# Designing a minibinder for an MD-2-related protein

The target is the MD-2-related lipid-recognition domain-containing protein from the gambiae species complex.

Target sequence: MKPYRIWIVLALYTSWIESVPALDMKLIPVIDHKELQSDGRFLNATLVEVGDHLWNRTYLVHFEALRDIKEFKAFFSYSVRVFDGAVQKVLLSRWVDGCELYRKPPTDRMVRLFYDPVMKYSRISCCPYKPGVSIMVNVTPSDFPMPSFLPESEFLVEVRAYTRARADLFFETRWYGRLVRMFNVNKNI

Starting minibinder: MDDENEDFDFFFEDGKLFFYFSDGTIEILDLDKTPPDVAVEFLRRKLGFPDFDLKSYYEFVDFFEN

Predicted starting complex, target first:
């Protein structure tokens, strides 16, 4: 008997296992709480939430420059609660040049998880920003390709934006949430 | 000491995972030269991911190498 018949049976079995809804699980960030603070000398920041459910919500952050913003630096961090919630561990922290992000994407794979979806769906112009210039940042957590090796855990994302030379903090935001494993029911056929 | 409680940043380069700690210590996990079962135990402890298993490890490696 030729061995390809065994391989056909194994391939069919593997295909059926891969079609089981439990094998089509996705980590969805669910936002529980968010804090935005802006310095009214530099910009206005407002948030609008759109969507029917917590797991498919879109957050639109509108920024309007109130003075010249030629360059800025941002400190980004992503933390999780581990060891049964006893410890908050920083998995990623980076200083980024906010203006250079428009010109070239970062090379760090963890930073790219957040960068690519945000840049794709946002309306962001390049620095410098003149007074009255507006941008819109689209945060749709369900579109983030969260790696499956991450745990279901509470998380904190912090972003703090500073003027050039890091002299003045003019915007900060903190986003508290949970990673939840959910079935992709739209693929369950 | 229990290094599961240490703050660190990590990044991947050239088949190696670098852990930078706030005290200036650097730990390196060479994914190409470390047996998978050893790497799984190391990463489970270091990252604090109690359900991190061999499947998680191969997904982790694939993520950083691609």
């Amino acid at each position: 008997m030729k061995p390809y018949r065994i391989w056909i049976v194994l391939a069919l079995y593997t295909s059926w296992i891969e079609s089981v809804p439990a094998l089509d699980m996705k980590l969805i960030p669910v936002i529980d709480h968010k804090e935005l603070q802006s310095d009214g000398r530099f910009l206005n920041a407002t948030l609008v939430e759109v969507g029917d459910h917590l797991w498919n919500r879109t957050y639109l952050v509108h920024f309007e420059a109130l003075r010249d913003i030629k360059e800025f630096k941002a400190f980004f961090s992503y933390s999780v609660r581990v060891f049964d919630g006893a410890v908050q561990k920083v998995l990623l922290s980076r200083w980024v040049d906010g203006c250079e992000l428009y010109r070239k994407p970062p090379t760090d794979r963890m930073v790219r998880l957040f960068y690519d979806p945000v840049m794709k769906y946002s309306r962001i112009s390049c620095c410098p920003y003149k007074p009255g210039v507006s941008i819109m940042v689209n945060v749709t957590p369900s579109d983030f390709p969260m790696p499956s090796f991450l745990p279901e855990s509470e998380f904190l994302v912090e972003v703090r934006a500073y003027t050039r030379a890091r002299a003045d903090l003019f915007f900060e935001t903190r986003w508290y949430g949970r990673l939840v494993r959910m079935f992709n029911v739209n693929k369950n056929i | 000491m229990d290094d599961e409680n240490e703050d660190f940043d990590f990044f991947f380069e050239d088949g190696k995972l670098f852990f930078y700690f706030s005290d200036g210590t650097i730990e390196i996990l060479d994914l190409d030269k470390t047996p998978p079962d050893v790497a799984v135990e190391f990463l489970r402890r270091k990252l604090g991911f109690p359900d991190f298993d061999l499947k998680s490890y191969y997904e982790f490696v694939d993520f950083f190498e691609n």

All structures and binding effects here are predicted by computer, not measured in a laboratory.

## The first strand and second helix

Is it true that E to L at binder position 6, with E to R at 13, favors binding? No, predicted binding is about the same. Loop residue E6 grazes the target's K89, while L6 hydrogen-bonds to it through the backbone, and strand position 13 makes no steady contact either way. The starting sequence remains the working design.

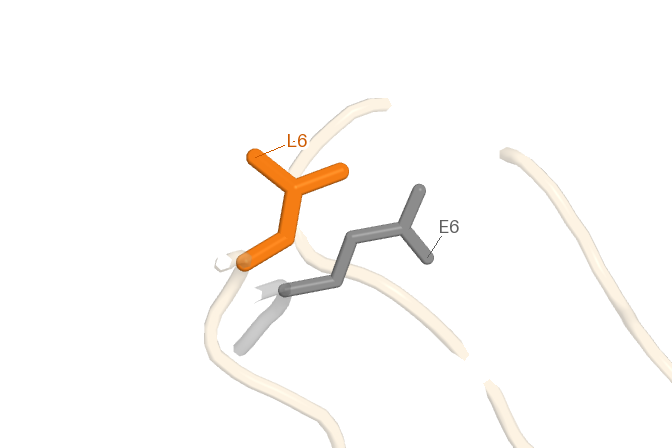
E to L at position 6, with no target residue close enough to draw; close-ups show old side chains in gray, new ones in orange and target residues in blue. The close-ups each come from a single predicted structure, whose polar contacts are dashed; the description keeps to bonds found in a majority of the models.

What word describes F to Q at position 8, E to H at 59, F to I at 60 and F to D at 63? Decline, by prediction, with no reliable pose. The binder's F63 lies against the target's R109, M110, L113, P147 and F149, a largely greasy patch that probably dislikes aspartate. The other three positions also touch the target, so the cause is uncertain.

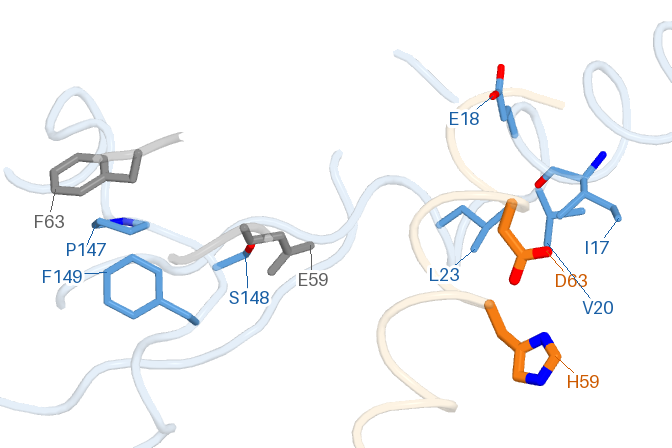
F to D at 63 and E to H at 59, overlaid on the earlier pose near target P147, S148 and F149.

Are F to W at position 60, F to M at 63 and N to D at 66 positive, negative or null for affinity? Negative, the prediction says, and placement becomes uncertain. Both helix positions stay hydrophobic, so shape may matter: tryptophan could be too bulky where F60 meets the target's F149.

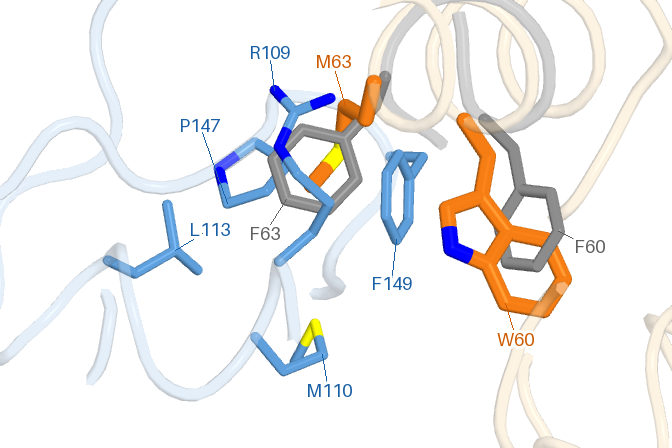
F to M at 63 and F to W at 60, overlaid on the earlier pose near target M110, L113 and F149.

How would you classify D to T at position 9, F to L at 10 and F to L at 63? As affinity-enhancing, by prediction, and this mutant becomes the working design.

The pose shifts. D9 and F10, formerly hydrogen-bonded to the target's S93 and R94, give way to T9 resting on target V90 and L10 on target L91. The binder's F8 and L10 now pair backbone to backbone with the target strand at Q88 and V90, as in a β-sheet. L63 keeps the greasy contacts, though it and the binder's N66 let go of target R109. The strand pairing plausibly explains the gain, but no replacement is isolated.

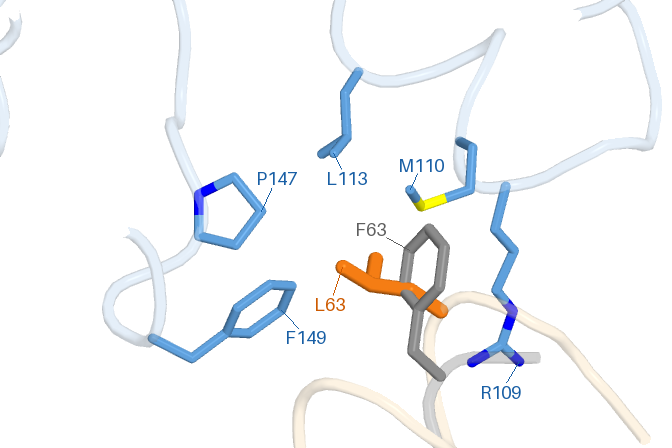
F to L at 63, beside target R109, M110, L113, P147 and F149.

What would you expect from L to F at position 10 with S to D at 22? Much weaker predicted binding, without a dependable pose. Loop position 22 has no steady contact, so the restored ring may fit poorly against the target's L91 in the shifted arrangement.

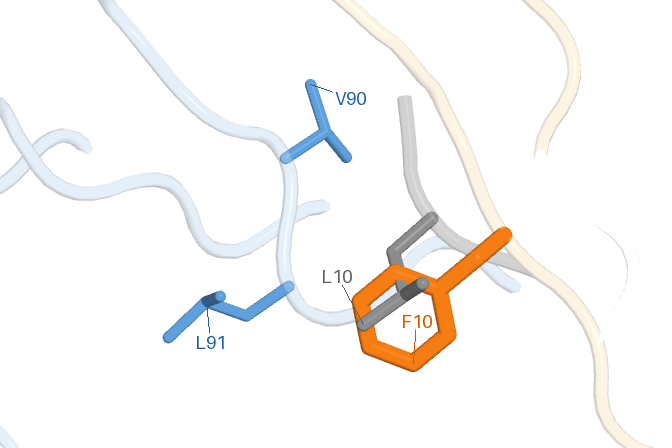
L to F at 10, beside target V90 and L91.

## Between the helices and along them

Could G to R at position 48 and F to W at 49 weaken the interaction? Yes, sharply, in a prediction that finds no convincing pose. In this binder loop, G48 skims the target's K89 and F49 rests on its L91 and P151. Both replacements add bulk, and arginine may also repel the lysine.

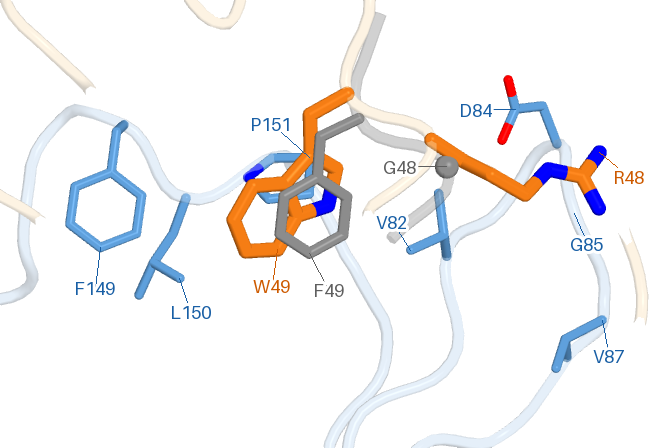
F to W at 49 and G to R at 48, near target V82, L150 and P151.

Is it true that K to A at position 55 and F to M at 60 favor binding? No, computed binding is essentially unaffected, and neither is kept. Position 55 has no steady contact either way, and methionine covers the target's F149 as phenylalanine does, suggesting that a ring is optional here.

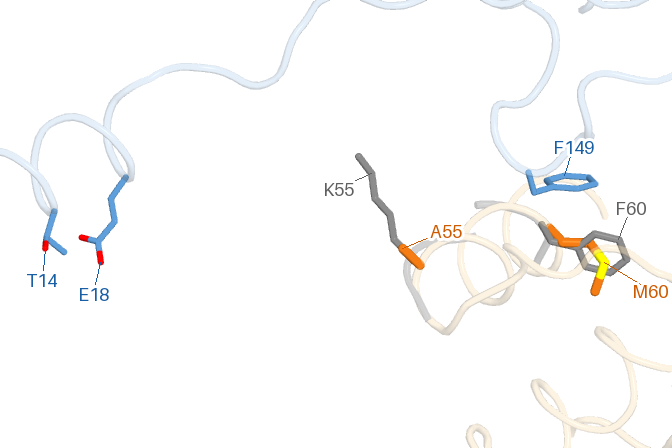
F to M at 60 and K to A at 55, near target T14, E18 and F149.

What word sums up P to M at position 36 and Y to V at 58? Decline, and a steep predicted one, with no trustworthy pose. Neither helix residue steadily touches the target in the working design, so contacts do not explain it.

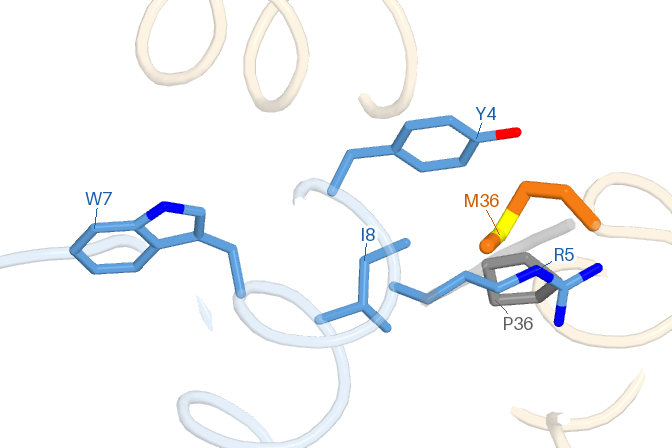
P to M at 36, near target Y4, R5, W7 and I8.

How would you rate L to F at position 47, L to I at 54 and E to M at 59? Strongly negative for predicted affinity, with the pose unresolved. The binder's E59 lies along target P147 to F149 and hydrogen-bonds to S148, a polar role that methionine fills poorly. L47, whose backbone bonds to target K89, may matter too.

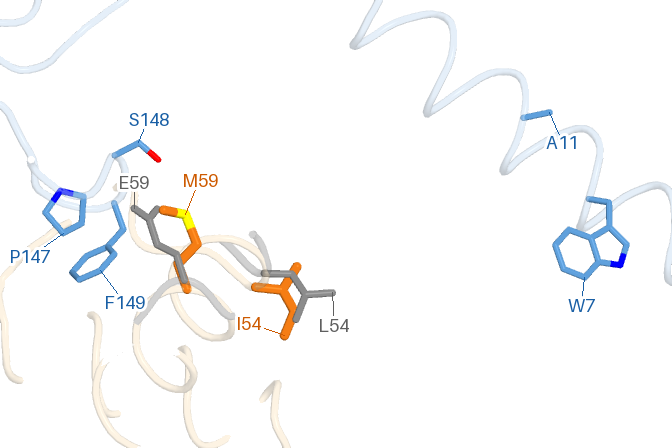
E to M at 59 and L to I at 54, near target P147, S148 and F149.

## The paired strand and the helix tip

Do F to V at position 8 and L to Q at 10 enhance affinity, reduce it or leave it alone? They are predicted to reduce it, and no firm pose emerges. Both binder positions pair through the backbone, but their side chains also cover the target's K89 and L91. Valine offers less surface and glutamine is polar, which probably loosens that packing.

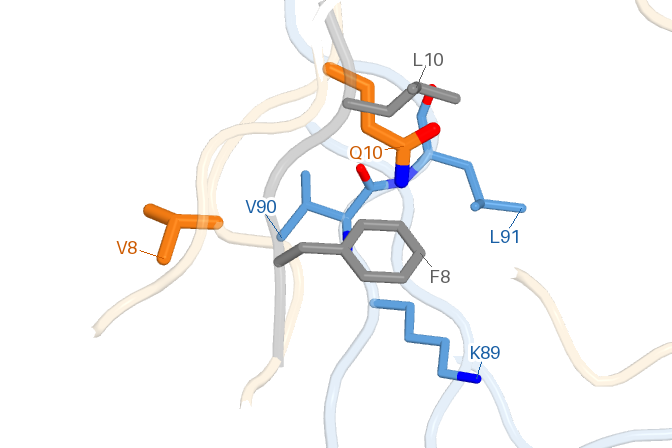
F to V at 8 and L to Q at 10, overlaid on the earlier pose beside target K89, V90 and L91.

What should follow from F to H at position 52, F to Q at 64 and E to Q at 65? Expect far weaker binding, with no clear pose. The binder's F52 sits on target F149 and its F64 on target M110, while E65 only brushes target R109. Making both hydrophobic contacts polar is the likelier cost.

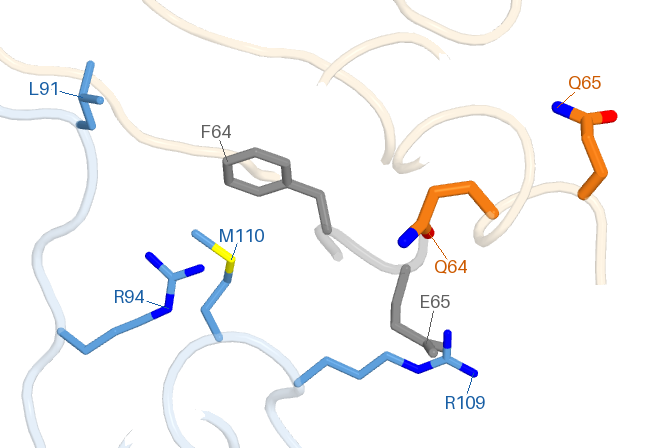
F to Q at 64 and E to Q at 65, overlaid on the earlier pose near target L91, R109 and M110.

Could F to I at position 8, L to S at 10 and E to D at 59 weaken binding? Yes, the model predicts a large loss and cannot settle on a pose. Serine is probably too small and polar to cover the target's L91, and the shorter aspartate may fall short of its S148.

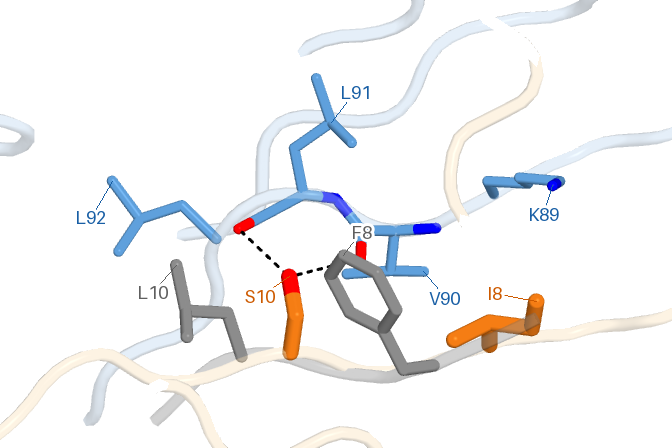
F to I at 8 and L to S at 10, beside target K89 to L92.

Is it true that K to E at position 46 and E to R at 65 favor binding? No, they are predicted to disfavor it, leaving the pose in doubt. The binder's K46 bonds to target K89 through its backbone, which need not change. Arginine at 65, however, could repel the nearby target R109.

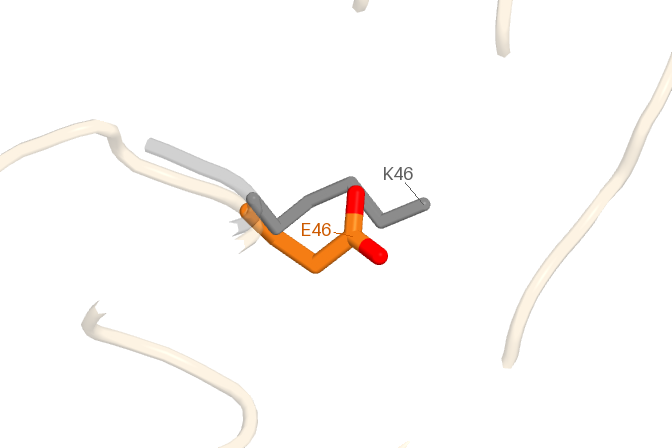
K to E at 46, with no target residue close enough to draw.

What word fits D to S at position 7 and F to Y at 64? Improvement, a large one by prediction, and this becomes the working design. Y64 keeps the ring's packing on target M110 and adds a hydrogen bond to the backbone of target L91, presumably through its hydroxyl. Loop residue S7 retains the bond to target Q88 but leaves V87, and the binder's K46 releases target K89. Tyrosine is the tempting explanation, though serine may contribute.

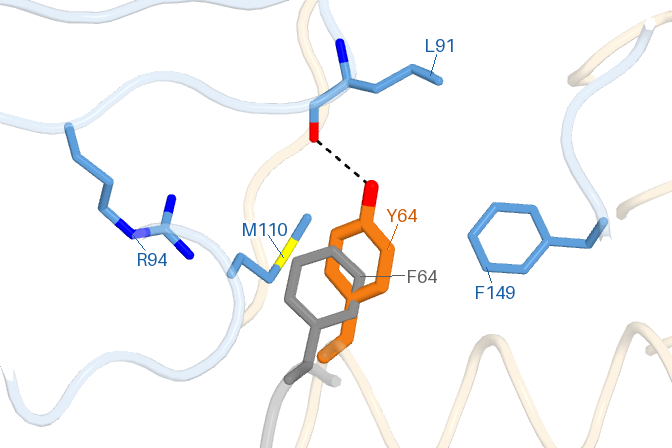
F to Y at 64, beside target L91, R94, M110 and F149.

Are E to I at position 6, D to I at 62 and Y to E at 64 positive, negative or null? Strongly negative for computed affinity, with no credible pose. E6 hardly meets the target, but isoleucine cannot reproduce D62's salt bridge with target R109, and glutamate lacks the ring that covers target M110.

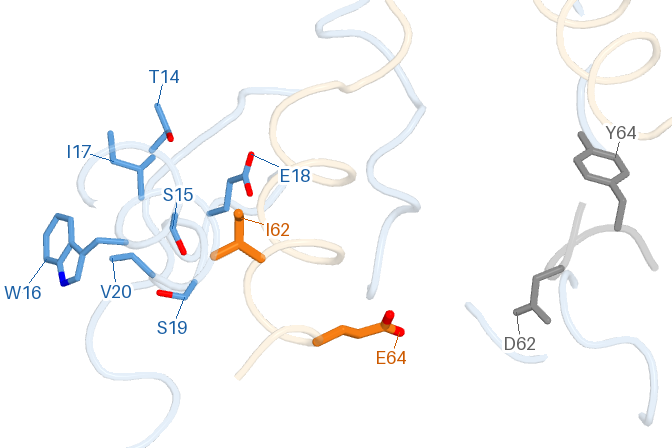
Y to E at 64 and D to I at 62, overlaid on the earlier pose near target T14 to V20.

## The edges of the interface

How would you classify N to G at position 5, L to F at 17 and F to M at 60? Affinity-enhancing, by prediction, and all three enter the working design. The contacts offer little explanation: loop residue G5 only grazes the target's F83, where N5 packs, strand position 17 has no steady contact, and M60 stays on target F149. Methionine's earlier neutral showing hints that the other replacements matter.

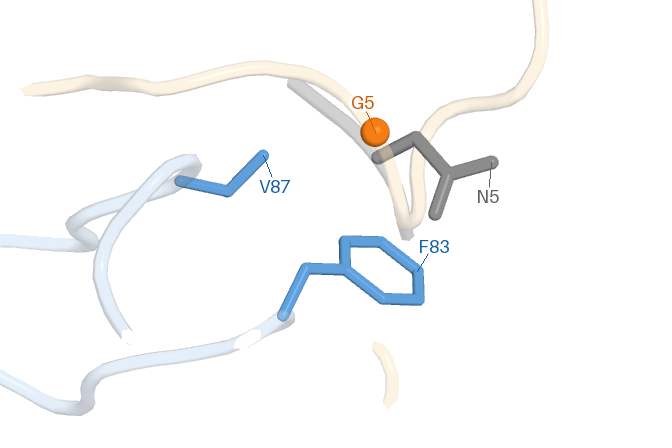
N to G at 5, near target F83 and V87.

What would you expect from D to N at position 23, T to N at 25, D to S at 53 and E to A at 65? Stronger predicted binding, so these are kept too. Only position 65 gains a steady contact, a hydrogen bond from its backbone to the target's R5. Shedding three negative charges may also help, but the effects cannot be separated.

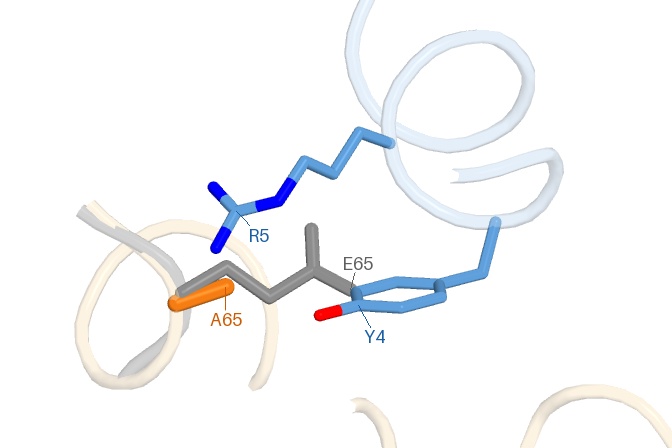
E to A at 65, with the old binder overlaid on the new pose near target Y4 and R5.

## What this target wants

That last mutant is the best overall, with a confidently modelled interface and far better predicted binding than the start.

Final sequence: MDDEGESFTLFFEDGKFFFYFSNGNIEILDLDKTPPDVAVEFLRRKLGFPDFSLKSYYEMVDLYAN

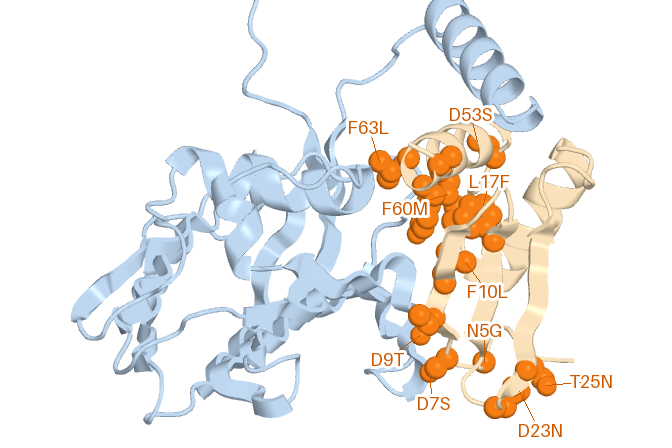
The final complex, with the target in pale blue, the binder in pale orange and side chains that differ from the start as orange spheres.

The predictions favor a binder strand paired with target Q88 to V90, with F8, T9 and L10 covering target K89, V90 and L91. They favor hydrophobic side chains at binder positions 49, 52, 60 and 63, against the target's P147 to P151 loop and its helix around M110. At 64 they favor tyrosine, which both packs and hydrogen-bonds.

The binder's E59 and D62 supply acids for target S148 and R109. On the target's N-terminal side, binder F12, L31, Y58 and V61 add hydrophobic packing, D14 forms a salt bridge with K2, and A65 and N66 bond to R5.

Mutants with several replacements each leave individual causes uncertain, but the predictions argue against tryptophan at 49 or 60, smaller residues at 8, and departures from leucine at 10 or glutamate at 59. They also disfavor putting acids on the greasy contacts at 63 and 64.